The target is a PaaI family thioesterase from a candidate division NC10 bacterium. Its binding site spans several strands and nearby loops, mixing hydrophobic and charged side chains.

Target sequence: MADDALRARLRRRLDDSPFWTFLGMELVEVAEGFARVRLTLRPELRNSFGIMHGGALGALVDSAGGLAVLSTGVDGPIPTVEYSLNFLAPVDAGAVTAEGRLLRRGRRIAVSEVTVTDEAGRLIAKGLVTNLIAEEPR

The starting design is a 76-residue minibinder: GREEMEEKFEAAMDALIDIVQNSDLSDEELEDIYYDIADDFAEDLMEDDDVDDSDLIRMIIQLKQAFREALEERNR

This is the structural model for those sequences.
Amino acid sequence: MADDALRARLRRRLDDSPFWTFLGMELVEVAEGFARVRLTLRPELRNSFGIMHGGALGALVDSAGGLAVLSTGVDGPIPTVEYSLNFLAPVDAGAVTAEGRLLRRGRRIAVSEVTVTDEAGRLIAKGLVTNLIAEEPR
Amino acid sequence: GREEMEEKFEAAMDALIDIVQNSDLSDEELEDIYYDIADDFAEDLMEDDDVDDSDLIRMIIQLKQAFREALEERNR
């Protein structure tokens, strides 16, 4: 199946990423222009106030946005040009899920929206990710 | 090369600032135009094998910073 092959390819690309592995991110689902990623809070991801570090949420947002681009068949490097996000609620336990959705796909610039929710469905963060598509897709 | 890249960057910057300053478009419409200009700029530069991706990313960021500044000035 094309989706199964895409998921397997993206999984291998992510498994070779030390930062992805270090944070403990999990690819839950991928489809055309969409990715769902989970991150479970661990003591190492807490800030000095005991809630999930904003940097961990930033990495989650960046990853989900980039995966939404890669899910369209882009196979080469997609360096992040910028991302922005708003932190809307703290995370003091459990897991959060980021859903990245492609908003704009030019030949060279892609923009994704990312929504992060906790296990109860509460909105934790919202962001935008801009990627450069450094090589033409196949 | 570098001189051609800088000329294309200046042209994209001038077009962007002119549209923001002189149009009656909404902020949302102007943002769409920014992405069209940035995408065309990136496409033009990537046709040149000598262009470094890091330089291109820096220039895209500079275009967006200029866009945001011009938009803030317009909306003041």

Binder helix 2 lies along the target's Arg104 to Val111, while helix 3 meets its Pro79, Val81, Glu82 and Leu132. All structures and outcomes here come from computation, not experiment. Each candidate is made from the template, the best design so far, and its mutations carry forward only if it improves on it.

## Candidate 1: Ser26Thr + Ile60Ala

With Ser26Thr + Ile60Ala, the complex is predicted to form less readily. Binder Ile60 rests against the target's Val81 and Ile109, whereas alanine only grazes Val81. Position 26 makes no lasting contact, so lost hydrophobic packing is the likelier cause, though neither mutation is tested alone.

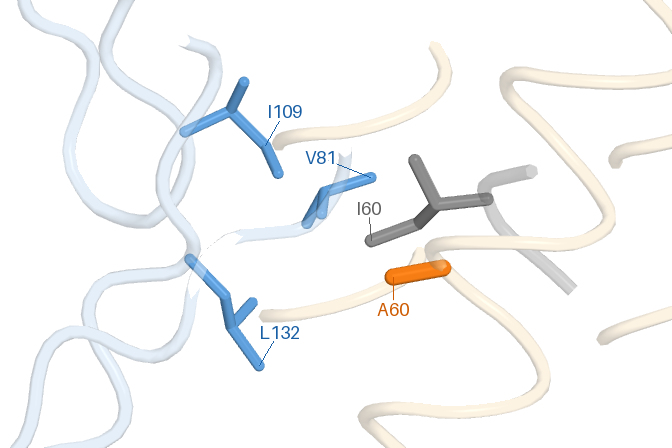
Ile60Ala, with the old side chain gray, the new one orange, and target Val81, Ile109 and Leu132 blue. Throughout, dashed lines are the polar contacts of just the one model drawn; the text counts only contacts that most of the models share.

## Candidate 2: Asp32Tyr

As a variant of the template, Asp32Tyr is a weaker predicted binder. Both side chains only brush the target's Arg104, so the contacts leave this unexplained, though removing a negative charge near arginine could contribute.

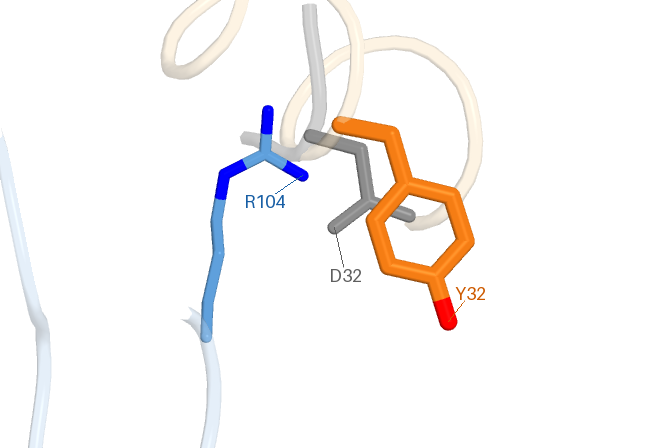
Asp32Tyr beside target Arg104.

## Candidate 3: Asp36Trp

As a result of Asp36Trp, predicted affinity roughly holds. The aspartate hardly reaches the target's Arg104 and tryptophan finds no steady partner, so little seems lost or gained.

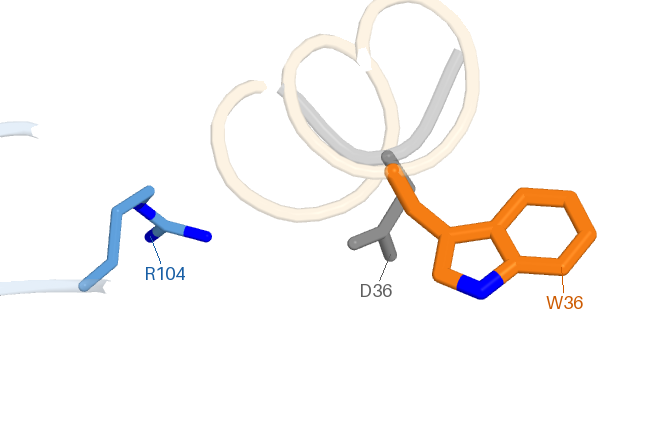
Asp36Trp with target Arg104.

## Candidate 4: Tyr35Arg + Glu43Phe

If the binder takes Tyr35Arg + Glu43Phe, the complex is expected to form far less readily. Tyr35 normally lies against the target's Arg104 and Val111, and Glu43 forms salt bridges with its Arg107 and Arg108. The variant cannot be placed reliably, but adding a positive charge and removing a negative one plausibly suits these arginines poorly.

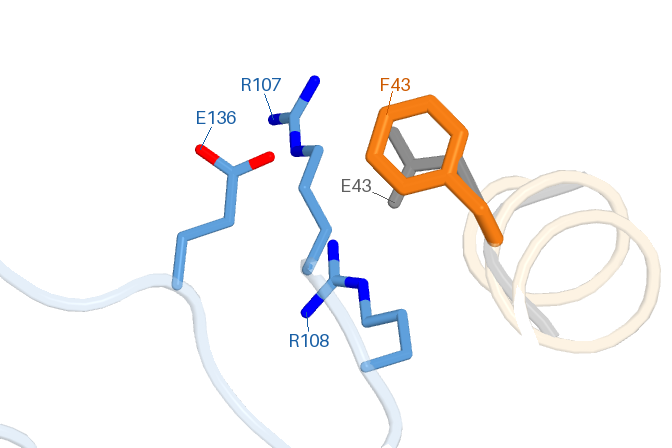
Glu43Phe laid onto the template's pose, with target Arg107, Arg108 and Glu136.

## Candidate 5: Ala42Arg

Ala42Arg is modelled as a much weaker binder. The small alanine tucks against the target's Arg108. No dependable pose emerges for the variant, so crowding and charge repulsion are only inferred.

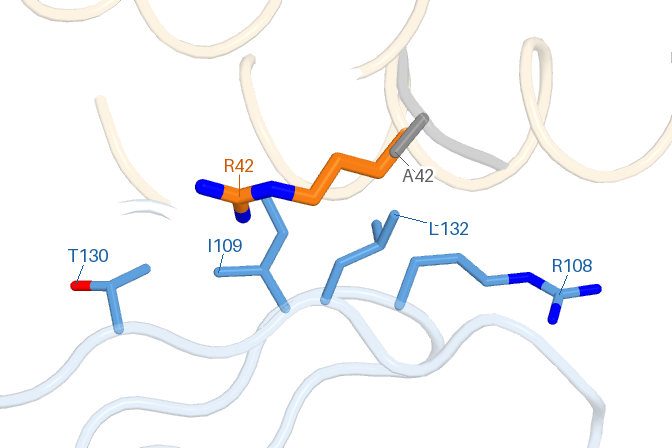
Ala42Arg laid onto the template's pose, with target Arg108, Ile109, Thr130 and Leu132.

## Candidate 6: Asp32Leu + Asp36His

With Asp32Leu + Asp36His, computed affinity decreases. Both positions skim the target's Arg104 before and after, so contacts offer no explanation. Losing both acids may weaken longer-range attraction.

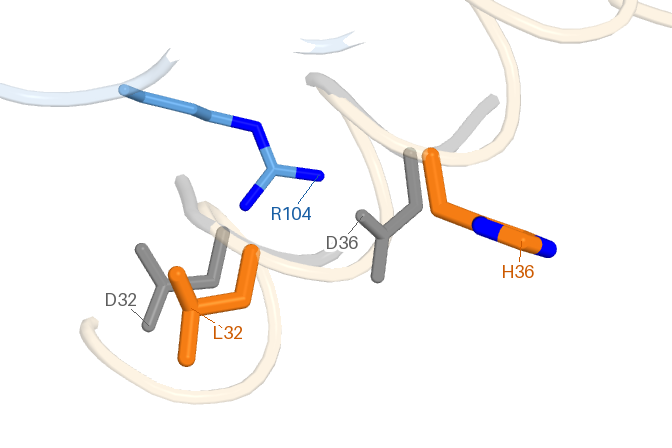
Asp32Leu + Asp36His near target Arg104.

## Candidate 7: Ile61Leu

If the binder undergoes Ile61Leu, the complex is predicted to form more readily. Leucine keeps the contact with the target's Val81 and also reaches Glu82, although binder Ile60 lets go of Val81. Branching farther from the backbone may fit this strand better. This candidate becomes the template.

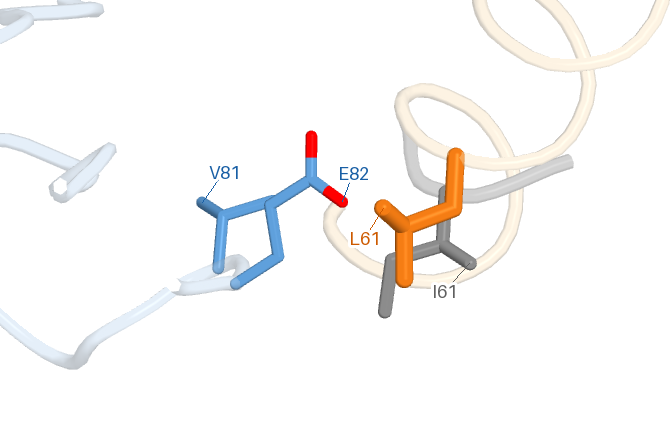
Ile61Leu with target Val81 and Glu82.

## Candidate 8: Ile57Ser + Lys64Asn

Ile57Ser + Lys64Asn is a far weaker predicted binder. Ile57 covers the target's Pro79, Val81 and Leu132, a hydrophobic patch that small, polar serine scarcely reaches. Asparagine trades lysine's salt bridge to target Glu82 for a hydrogen bond and some packing. Either change could be costly.

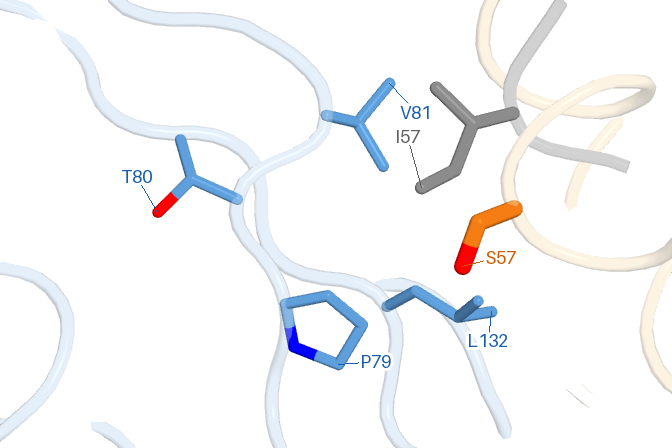
Ile57Ser with target Pro79, Thr80, Val81 and Leu132.

## Candidate 9: Met46Tyr + Lys64Ala

As a result of Met46Tyr + Lys64Ala, modelled affinity falls sharply. Flexible methionine spans the target's Arg108, Leu132 and Ala134, while tyrosine retains only Arg108. Alanine gives up the salt bridge to target Glu82. That bridge also disappears in the previous candidate, which suggests a role without isolating it.

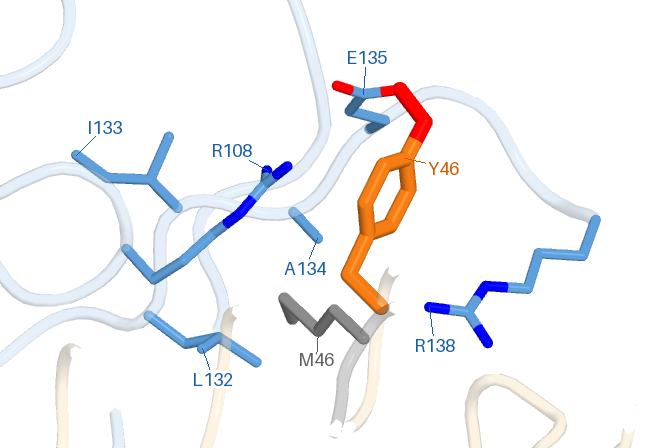
Met46Tyr with target residues including Arg108, Leu132 and Ala134.

## Candidate 10: Asp32Gly

With Asp32Gly, the complex is expected to form about as readily. In this template Asp32 makes a salt bridge to the target's Arg104. Glycine cannot, so that bridge appears dispensable.

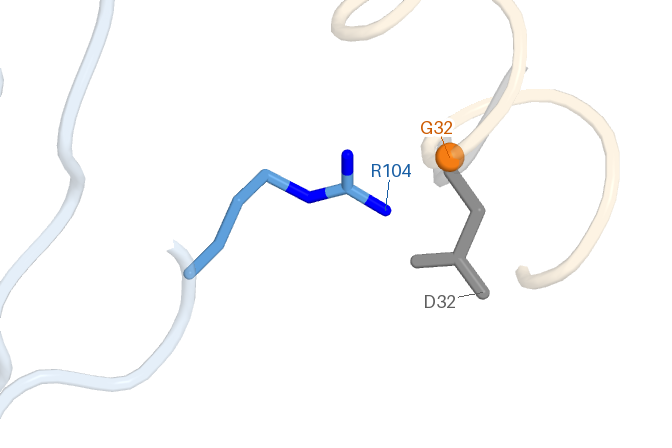
Asp32Gly beside target Arg104.

## Candidate 11: Ala38Leu

As a variant of the template, Ala38Leu is predicted to bind much more weakly. Leucine, like alanine, only grazes the target's Ile109, while binder Ile60 shifts from Ile109 to target Val81. The extra bulk may disturb how the helices sit.

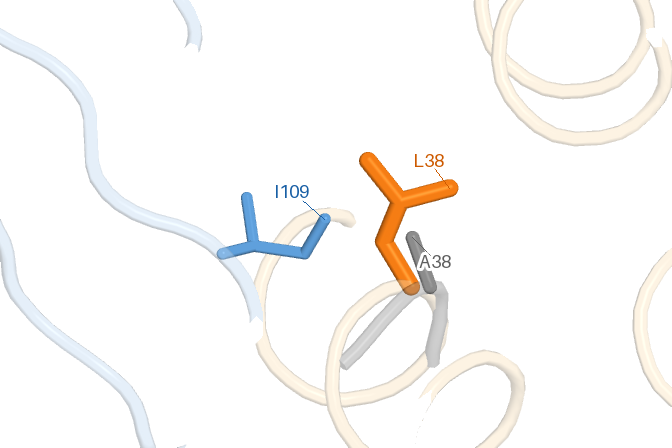
Ala38Leu near target Ile109.

## Candidate 12: Asp40Pro + Leu56Phe

With Asp40Pro + Leu56Phe, computed affinity drops steeply. Asp40 has no stable target contact, Leu56 leans on the target's Leu132, and the variant's placement is uncertain. Proline may disrupt helix 2, phenylalanine may be too large, or both.

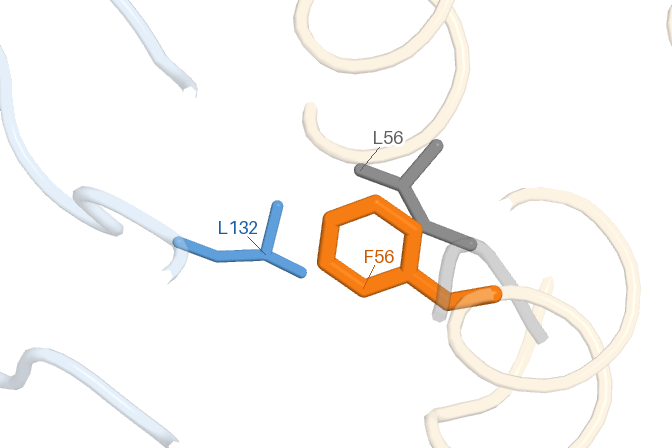
Leu56Phe with target Leu132.

## Candidate 13: Glu43Asp + Glu47Ser

If the binder takes Glu43Asp + Glu47Ser, the complex is predicted to form more readily. Aspartate keeps the salt bridges to the target's Arg107 and Arg108 and also nestles against both. Loop position 47 has no steady partner either way. The shorter acid may fit more snugly, though the mutations are not separated. Both join the template.

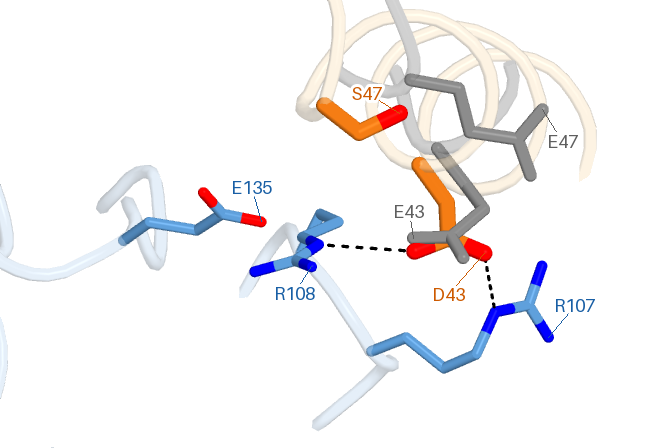
Glu43Asp + Glu47Ser with target Arg107, Arg108 and Glu135.

## Candidate 14: Asp53Glu + Ile60Val

Asp53Glu + Ile60Val is modelled as a weaker binder. The longer acid moves from the target's Leu132 to Pro79, while valine still meets target Ile109 with a smaller side chain. Either change might loosen the fit, despite added packing by binder Met46 and Lys64.

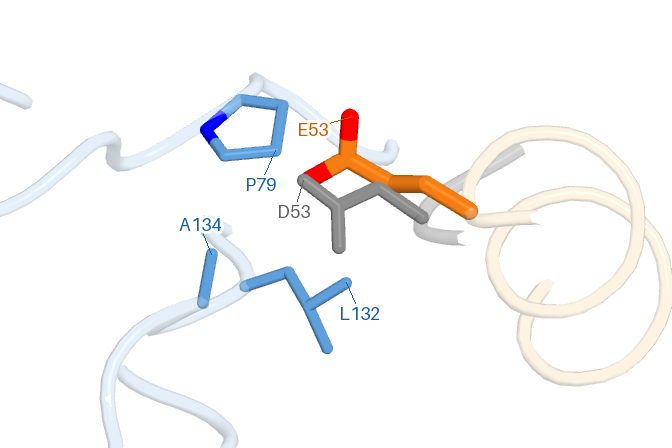
Asp53Glu with target Pro79, Leu132 and Ala134.

## Candidate 15: Asp43Trp + Leu61Lys

As a result of Asp43Trp + Leu61Lys, predicted affinity decreases. Tryptophan lies against the target's Arg107 and Arg108 but cannot form salt bridges. Lysine keeps target Val81 but loses Glu82, despite their opposite charges. Binder Met46 also leaves target Leu132 and Ala134, so several losses may contribute.

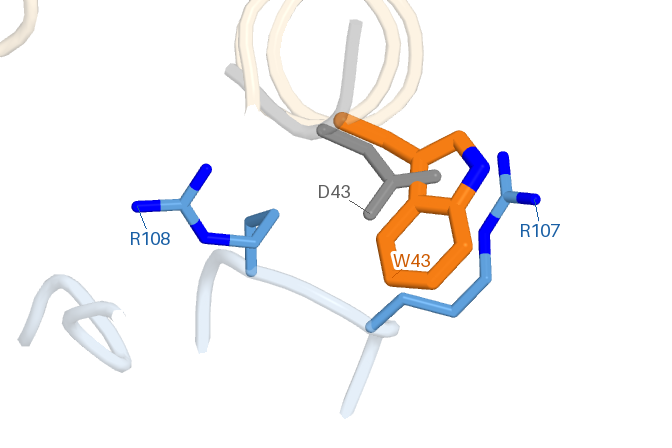
Asp43Trp with target Arg107 and Arg108.

## Candidate 16: Ile57Leu + Arg68Phe

With Ile57Leu + Arg68Phe, the complex is expected to form far less readily. Leucine loses the target's Pro79, and binder Asp53, Ile60 and Leu61 all shed packing. Isoleucine's shape may help seat helix 3, though position 68, which has no lasting target contact, could act indirectly.

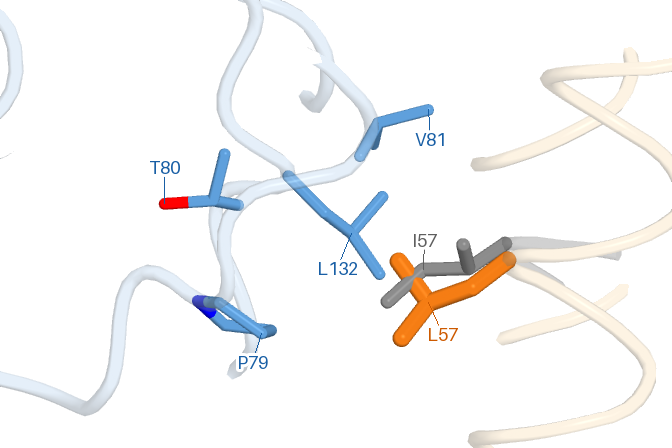
Ile57Leu with target Pro79, Thr80, Val81 and Leu132.

## Candidate 17: Tyr35Met

Tyr35Met is a weaker predicted binder than the template. Tyrosine covers the target's Arg104, Ile109 and Val111, while methionine keeps only Arg104. A broad ring probably spans this surface better than a narrow chain.

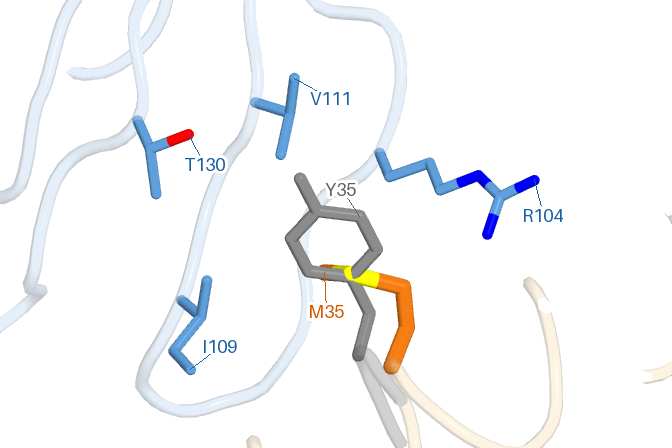
Tyr35Met with target Arg104, Ile109, Val111 and Thr130.

## Candidate 18: Asp32Gly + Asp52Glu

As a result of Asp32Gly + Asp52Glu, computed affinity increases. Position 32 only brushes the target's Arg104 before and after, and loop position 52 has no steady contact, so the contacts do not explain the gain. Asp32Gly alone is neutral in an earlier template, which hints at Asp52Glu or the combination. Both are kept.

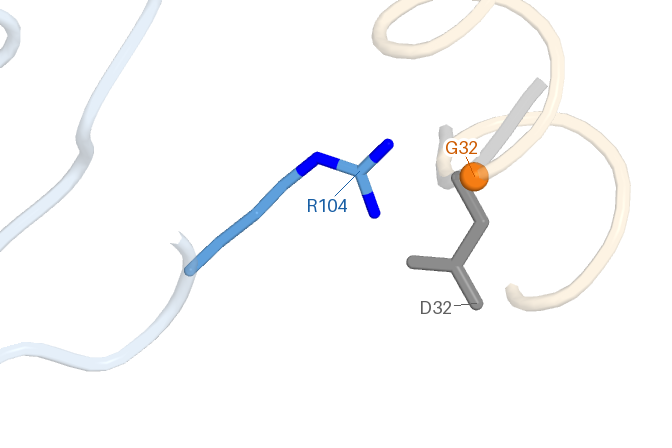
Asp32Gly with target Arg104.

## What this target wants

The best design is candidate 18, carrying Asp32Gly + Glu43Asp + Glu47Ser + Asp52Glu + Ile61Leu. It is predicted to bind far better than the start, with a confidently modelled interface.

Final sequence: GREEMEEKFEAAMDALIDIVQNSDLSDEELEGIYYDIADDFADDLMSDDDVEDSDLIRMILQLKQAFREALEERNR

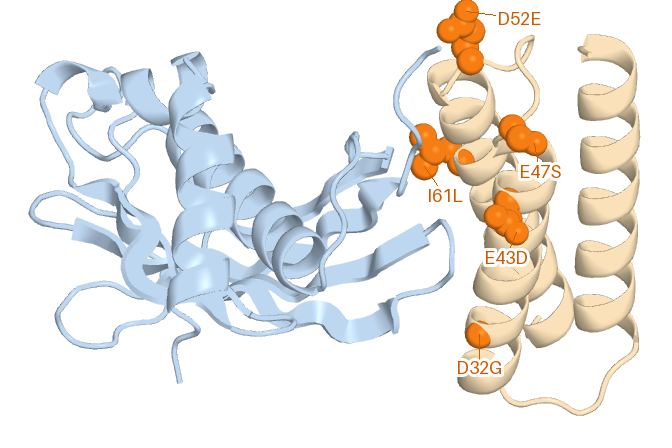
The final complex, with the target pale blue, the binder pale orange and the side chains that differ from the start as orange spheres.

On binder helix 2, the predictions favor acids facing the target's arginine loop. Asp43 pairs with target Arg107 and Arg108, while Asp39, never varied, hydrogen-bonds to the target backbone from Arg107 to Ile109. Around them, the favored side chains are an aromatic ring at 35, small alanines at 38 and 42, and a flexible methionine at 46. Acids at 32 and 36 look individually dispensable, although Asp36 ends up bridging to target Arg104.

On helix 3, the predictions favor branched hydrophobic residues, with Leu56, Ile57, Ile60 and Leu61 covering the target's Pro79, Val81, Ile109 and Leu132, and a positive Lys64 opposite its Glu82. They argue against bulk at 38 or 42, positive charge facing the arginines and smaller side chains over the hydrophobic patch. Proline within helix 2 also looks risky, though this and several other lessons rest on paired mutations.